Our target is an OTU domain-containing protein from an unclassified ascovirus, or possibly one domain of it: MSKETIIKVIGDGSCLFRTLSILLTNSTNDKYHKVIRDRIILYIVKNWSEFQTMTHDKNGDNYMSPMEYALEMKDVKCMGGIAEIVAASRIYPFKFVVIRNGETYVSTTNDDCPLRKILFTGNDLTNGHFDAILNNTDESTHSYFFSPYQRIMNNKNTVH

And here is the minibinder we start from: MKKKVAELIKVLPNGRALIVEAYEENGSVELRIQIAPPPKDAKKLSKKSFFEFMREAYKRAKR

The site combines a helical surface, including the target's Glu50, Met54, Ile82 and Arg90, with a strand running from Glu103 to Ser107 and nearby loops. The binder pairs its third strand with that target strand and rests its helix alongside. All the structures and binding outcomes here are computed, not measured. Mutations are always in the binder, and each variant is built on the current lead, meaning the best design so far.

We begin with proline 13 to leucine, serine 28 to tyrosine and glutamate 30 to leucine. Basically, they push predicted binding far downward. The original residues touch the target's Ser49, Glu103 and Thr104 respectively, and Glu30 also hydrogen-bonds to its Ser107. The variant has no reliable placement, and we can't yet separate the three effects.

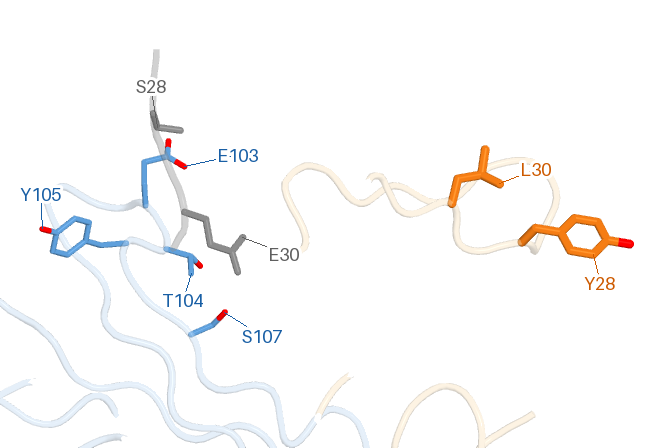
Glutamate 30 to leucine and serine 28 to tyrosine, overlaid on the earlier pose near target Glu103 to Tyr105 and Ser107, with old side chains gray, new ones orange and the target blue. Only one of the repeated predictions is pictured each time, with dashes for its possible hydrogen bonds; only those that persist from model to model count as bonds in the text.

Now take isoleucine 35 to lysine. Predicted affinity is greatly diminished versus the current lead. Ile35 lies against the target's Glu50 and Phe51, and with lysine no convincing complex forms. A flexible, charged side chain may be a poor substitute for that compact hydrophobic one.

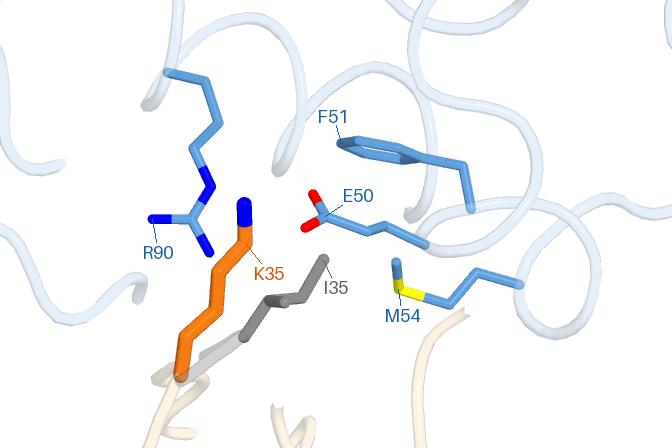
Isoleucine 35 to lysine, overlaid on the earlier pose near target Glu50, Phe51, Met54 and Arg90.

After glutamate 30 to leucine on its own, modelled binding deteriorates sharply. So this mutation is enough to leave the pose uncertain. Leucine's side chain cannot hydrogen-bond to the target's Ser107, which suggests that this polar contact helps secure the paired strands.

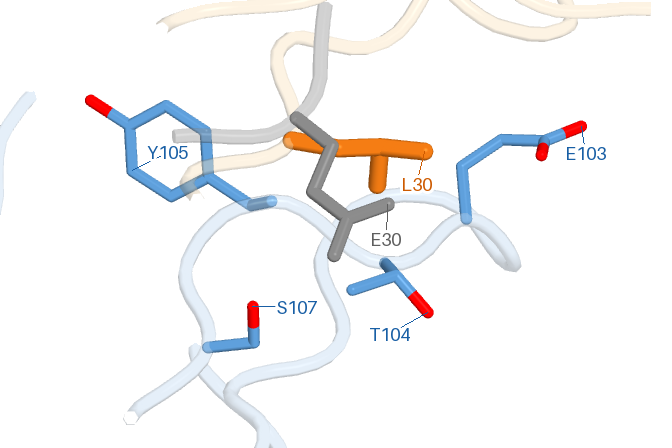
Glutamate 30 to leucine, overlaid on the earlier pose near target Glu103 to Tyr105 and Ser107.

With isoleucine 35 to histidine, the interaction is predicted to be strongly disfavoured. No dependable pose emerges. A flat, polar ring presumably can't reproduce isoleucine's fit against the target's Glu50 and Phe51.

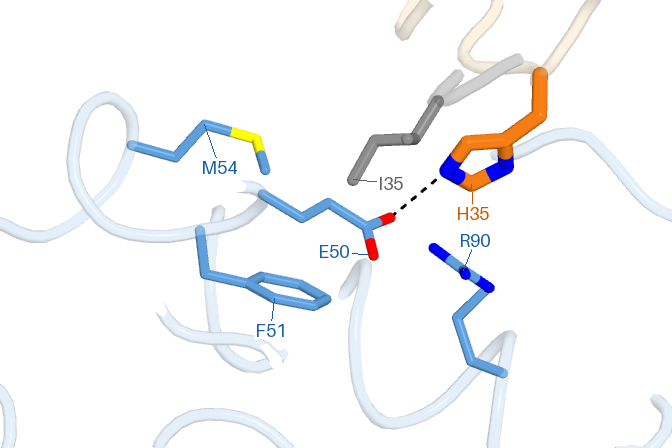
Isoleucine 35 to histidine, with target Glu50, Phe51, Met54 and Arg90.

Next come glutamine 34 to lysine, aspartate 41 to asparagine and phenylalanine 51 to arginine. Together they send predicted binding steeply down, and the docking becomes uncertain. In the current lead, Gln34 touches the target's Thr109, Asp41 has no lasting contact, and Phe51 covers the target's Met54, Thr55, His56 and Thr126. Replacing that ring with a charge is a plausible culprit, though it isn't tested alone.

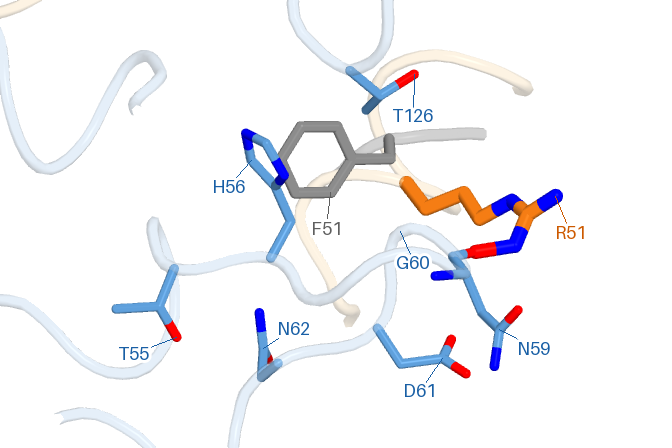
Phenylalanine 51 to arginine, with target Thr55, His56, Asn59 to Asn62 and Thr126.

What about isoleucine 35 to tryptophan? Computed affinity falls far below the current lead's, without a trustworthy pose. Tryptophan is hydrophobic but much bulkier, so the spot beside the target's Glu50 and Phe51 seems to select for shape too.

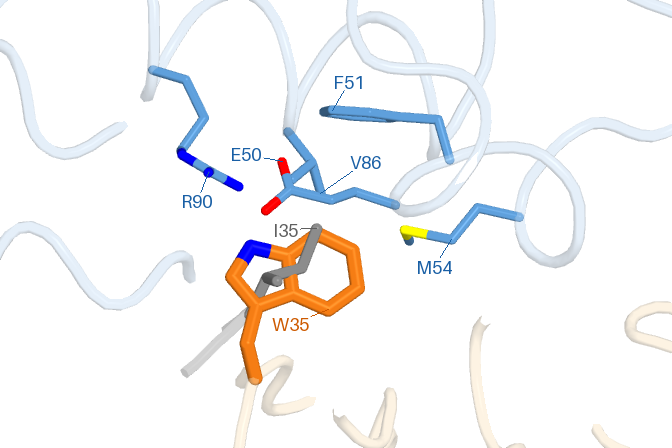
Isoleucine 35 to tryptophan, with target Glu50, Phe51, Met54, Val86 and Arg90.

After glutamine 34 to glycine, phenylalanine 50 to lysine and tyrosine 58 to glutamine, predicted binding worsens greatly, and the binder can't be placed with confidence. Glycine may loosen the strand beside the target's Thr109, lysine brings charge to its hydrophobic Met54 and Ile82, and glutamine removes a ring from its Arg100 and Tyr105. Any of these could contribute.

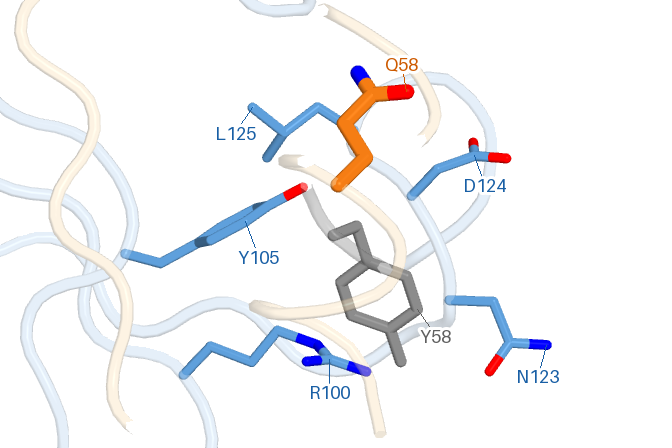
Tyrosine 58 to glutamine, overlaid on the earlier pose near target Arg100, Tyr105 and Asn123 to Leu125.

Under the tyrosine 58 to aspartate variant, the modelled interaction is favoured. The tyrosine's packing against the target's Arg100 and Tyr105 gives way to a salt bridge with Arg100. Pairing those opposite charges probably explains the gain, and this becomes the current lead.

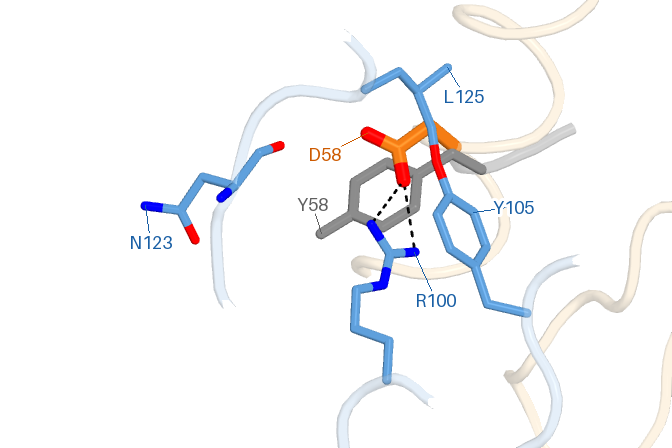
Tyrosine 58 to aspartate, with target Arg100, Tyr105, Asn123 and Leu125.

Now lysine 59 to glutamate, which basically moves predicted binding nowhere. Neither residue holds a contact with the target. The binder's Asp58 picks up a hydrogen bond to the target's Tyr105, but without evident benefit, so we keep Lys59.

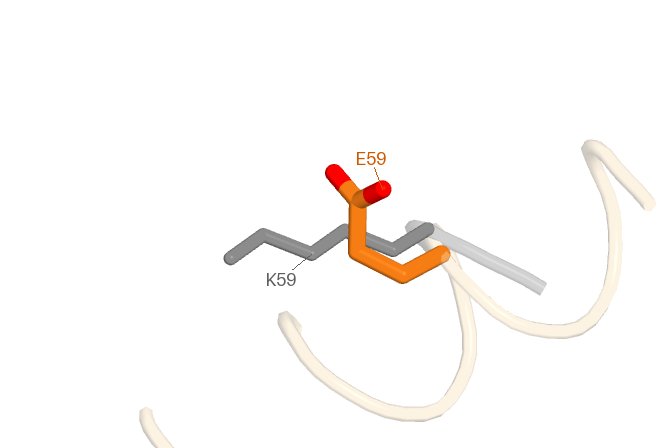
Lysine 59 to glutamate, with no target residue close enough to draw.

Consider valine 29 to tryptophan, leucine 31 to serine and methionine 54 to isoleucine. Predicted affinity is much diminished, and no clear pose survives. The binder's Val29 and Met54 only graze the target, whereas Leu31 pairs its backbone with the target's Tyr105 and Ser107 and packs against Val106. Serine could keep the backbone bonds but offers little hydrophobic surface, which is one possible cause among the three mutations.

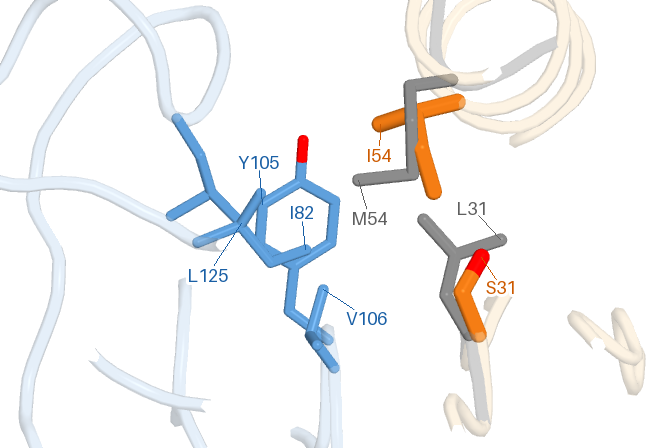
Leucine 31 to serine and methionine 54 to isoleucine, with target Ile82, Tyr105, Val106 and Leu125.

After glutamate 30 to aspartate, phenylalanine 50 to leucine and lysine 62 to glutamate, computed binding deteriorates. Asp30 still touches the target's Thr104 but loses the bond to Ser107, perhaps because it is shorter. Leu50 keeps contact with the target's Met54 and Ile82, and position 62 stays clear. The binder's Ile33 also loses its packing on target Val106, and Gln34 its hydrogen bond to Thr109. That suggests a looser strand pairing, though we can't blame one mutation.

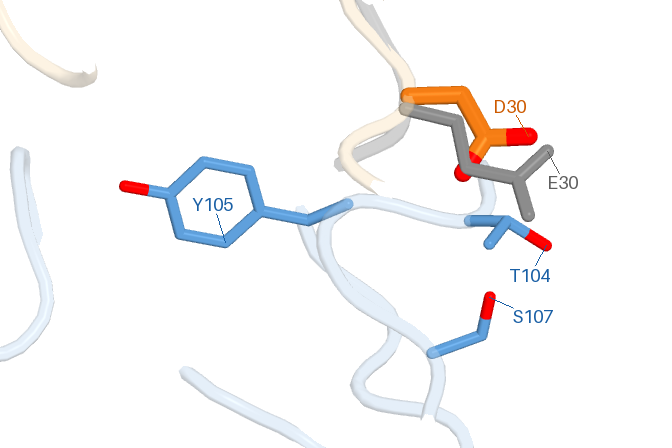
Glutamate 30 to aspartate, with target Thr104, Tyr105 and Ser107.

With leucine 45 to lysine, the predicted interaction is essentially unaffected. This loop position has no regular contact either way. Gln34's hydrogen bond to the target's Thr109 disappears, so that bond looks dispensable. The current lead stays.

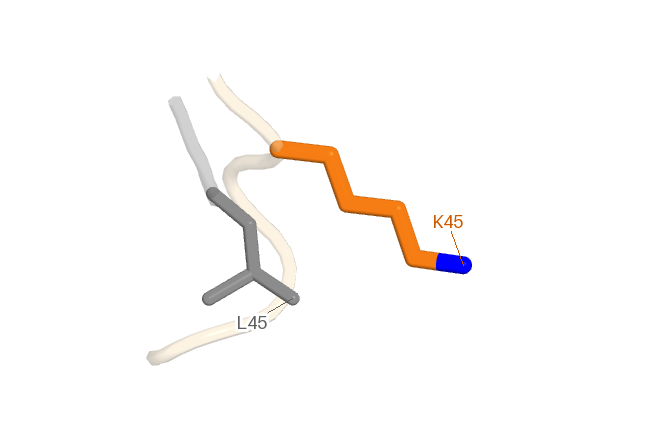
Leucine 45 to lysine, with no target residue close enough to draw.

Now we combine valine 29 to leucine, alanine 57 to phenylalanine and aspartate 58 to tyrosine. These push predicted binding upward, and all three carry forward. Leu29, like valine, just brushes the target's Thr104 and Tyr105, while Phe57 reaches Tyr105 where alanine made no steady contact. Tyr58 gives up the Arg100 salt bridge, but notice that it doesn't resume its original contacts. It lies along the target's Asn123, Asp124 and Leu125, hydrogen-bonding through its own backbone to Asn123 and also to the backbone of Leu125.

Elsewhere, the binder's Ser28 trades packing for a hydrogen bond with target Glu103, Phe50 gains Thr53 and Phe51 gains Gly60, while Ile33 loses Val106 and Gln34 loses its bond to Thr109. My inference is that Phe57 takes over Tyr105 and lets Tyr58 settle on the loop, but no variant isolates that.

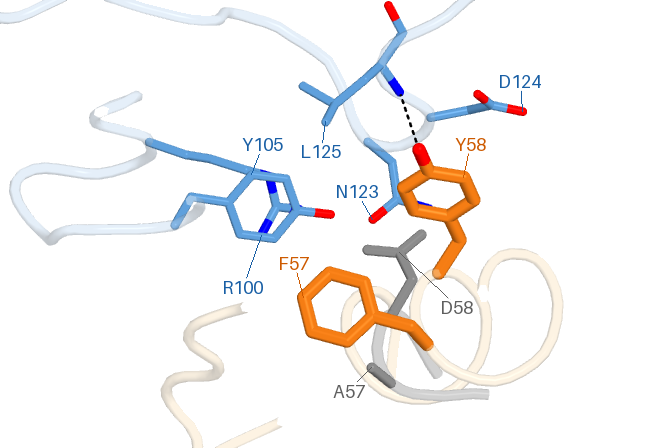
Aspartate 58 to tyrosine and alanine 57 to phenylalanine, with target Arg100, Tyr105 and Asn123 to Leu125.

Take asparagine 14 to glycine, glutamine 34 to lysine and isoleucine 35 to lysine. Predicted affinity drops relative to the current lead. Gly14 loses the hydrogen bond to the target's Glu50, and Lys34 hardly reaches its Thr109. This time a pose holds with Lys35, which forms a salt bridge with Glu50 but sits near the target's positive Arg90. Meanwhile the binder's Arg16 loses its own bridge to Glu50, and Phe51 leaves target Thr55. The new charge pair apparently doesn't repay those combined costs.

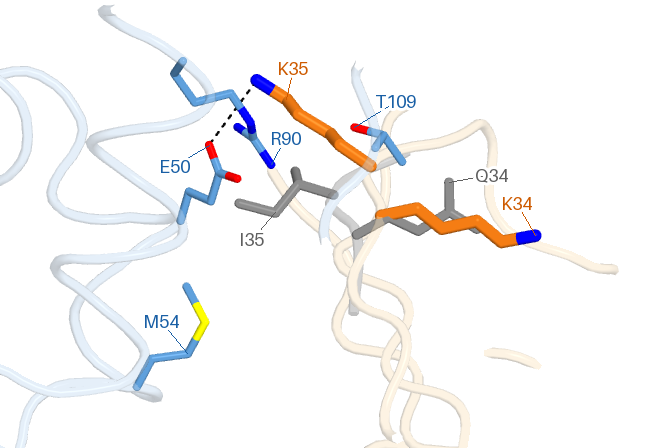
Isoleucine 35 to lysine and glutamine 34 to lysine, with target Glu50, Met54, Arg90 and Thr109.

After valine 11 to leucine, modelled binding remains comparable. Neither side chain engages the target, and the binder's Phe50 slips off target Thr53 at no obvious cost. We keep valine.

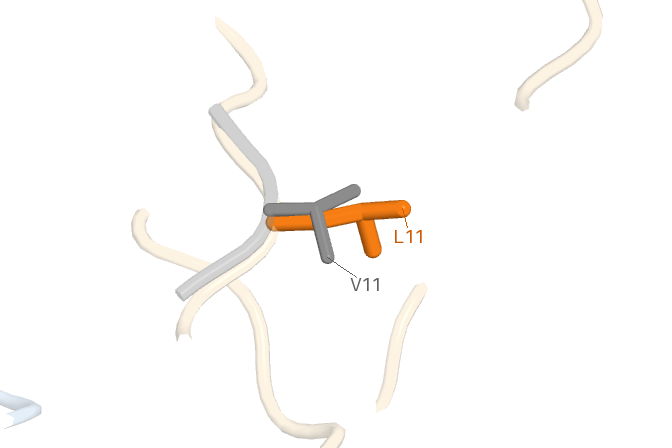
Valine 11 to leucine, with no target residue close enough to draw.

With leucine 12 to methionine, leucine 29 to aspartate and alanine 61 to isoleucine, the interaction is predicted to be heavily disfavoured. Their own contacts hardly change: Met12 meets the target's Glu50, Asp29 skims Thr104 and Tyr105, and Ile61 meets Tyr105. But the binder's Tyr58 loses its bond to target Asn123 and its packing on Asn123 and Leu125. Extra bulk at 61 or charge at 29 might displace the helix, though neither is tested separately.

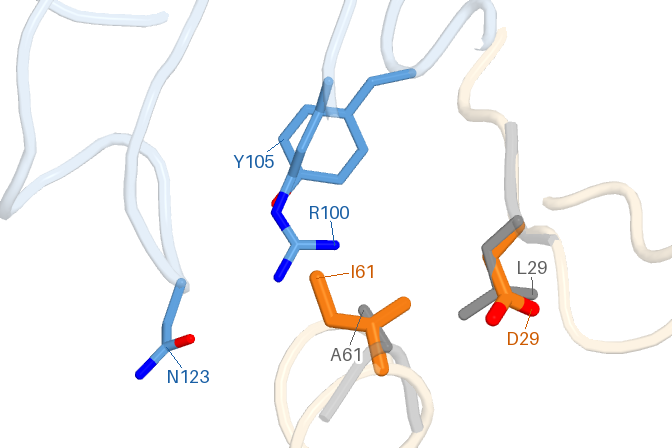
Alanine 61 to isoleucine and leucine 29 to aspartate, with target Arg100, Tyr105 and Asn123.

Then we have glutamate 30 to tyrosine, isoleucine 35 to glutamate and phenylalanine 51 to histidine. Predicted binding plunges, and the pose is unresolved. Tyr30 replaces the partner of the target's Ser107, Glu35 would put negative charge beside its Glu50, and His51 offers a smaller, more polar ring to its Thr55, His56 and Gly60 to Asn62. All three are plausible causes.

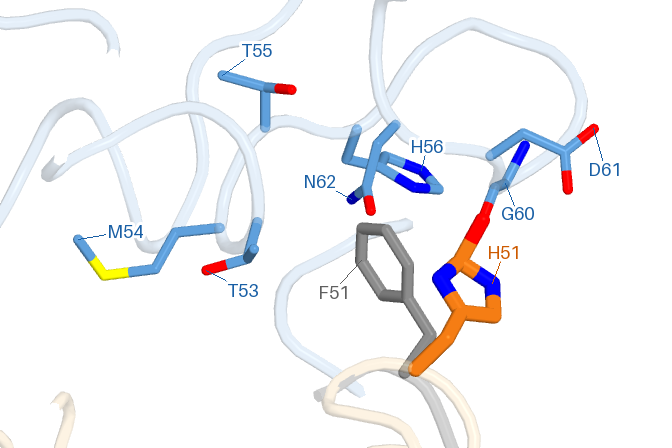
Phenylalanine 51 to histidine, with target Thr53 to His56 and Gly60 to Asn62.

The best design overall differs from the start only by valine 29 to leucine and alanine 57 to phenylalanine, since position 58 returns to tyrosine. It has a confidently modelled interface and is predicted to bind far better than the start: MKKKVAELIKVLPNGRALIVEAYEENGSLELRIQIAPPPKDAKKLSKKSFFEFMREFYKRAKR

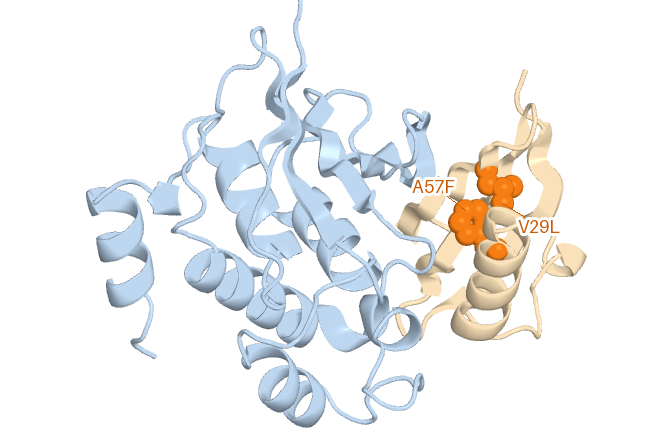
The final complex, with the target pale blue, the binder pale orange and side chains that differ from the start as orange spheres.

So what does this target want? The predictions favour a binder strand whose Leu31 and Ile33 pair with the target's Tyr105 and Ser107 backbone while covering nearby hydrophobic residues. Single mutations make the clearest case for keeping Glu30, which bonds to target Ser107, and the compact, branched Ile35. Around the target's Glu50, the favoured design keeps Asn14 and Arg16 as polar partners.

On the binder's helix, the predictions favour aromatics: Phe50 against the target's Met54 and Ile82, Phe51 on the loop from Thr55 to Asn62, Phe57 on Tyr105, and Tyr58 along Asn123 to Leu125. With alanine at 57, aspartate at 58 is a useful alternative, pairing with target Arg100. They argue against leucine at 30 and against charged or ring-bearing side chains at 35. More tentatively, because these came in combinations, they discourage shortening Glu30, making 29, 31, 50 or 51 polar, or enlarging Ala61. The mutations tried away from the interface, at 11, 45 and 59, leave predicted binding about where it is.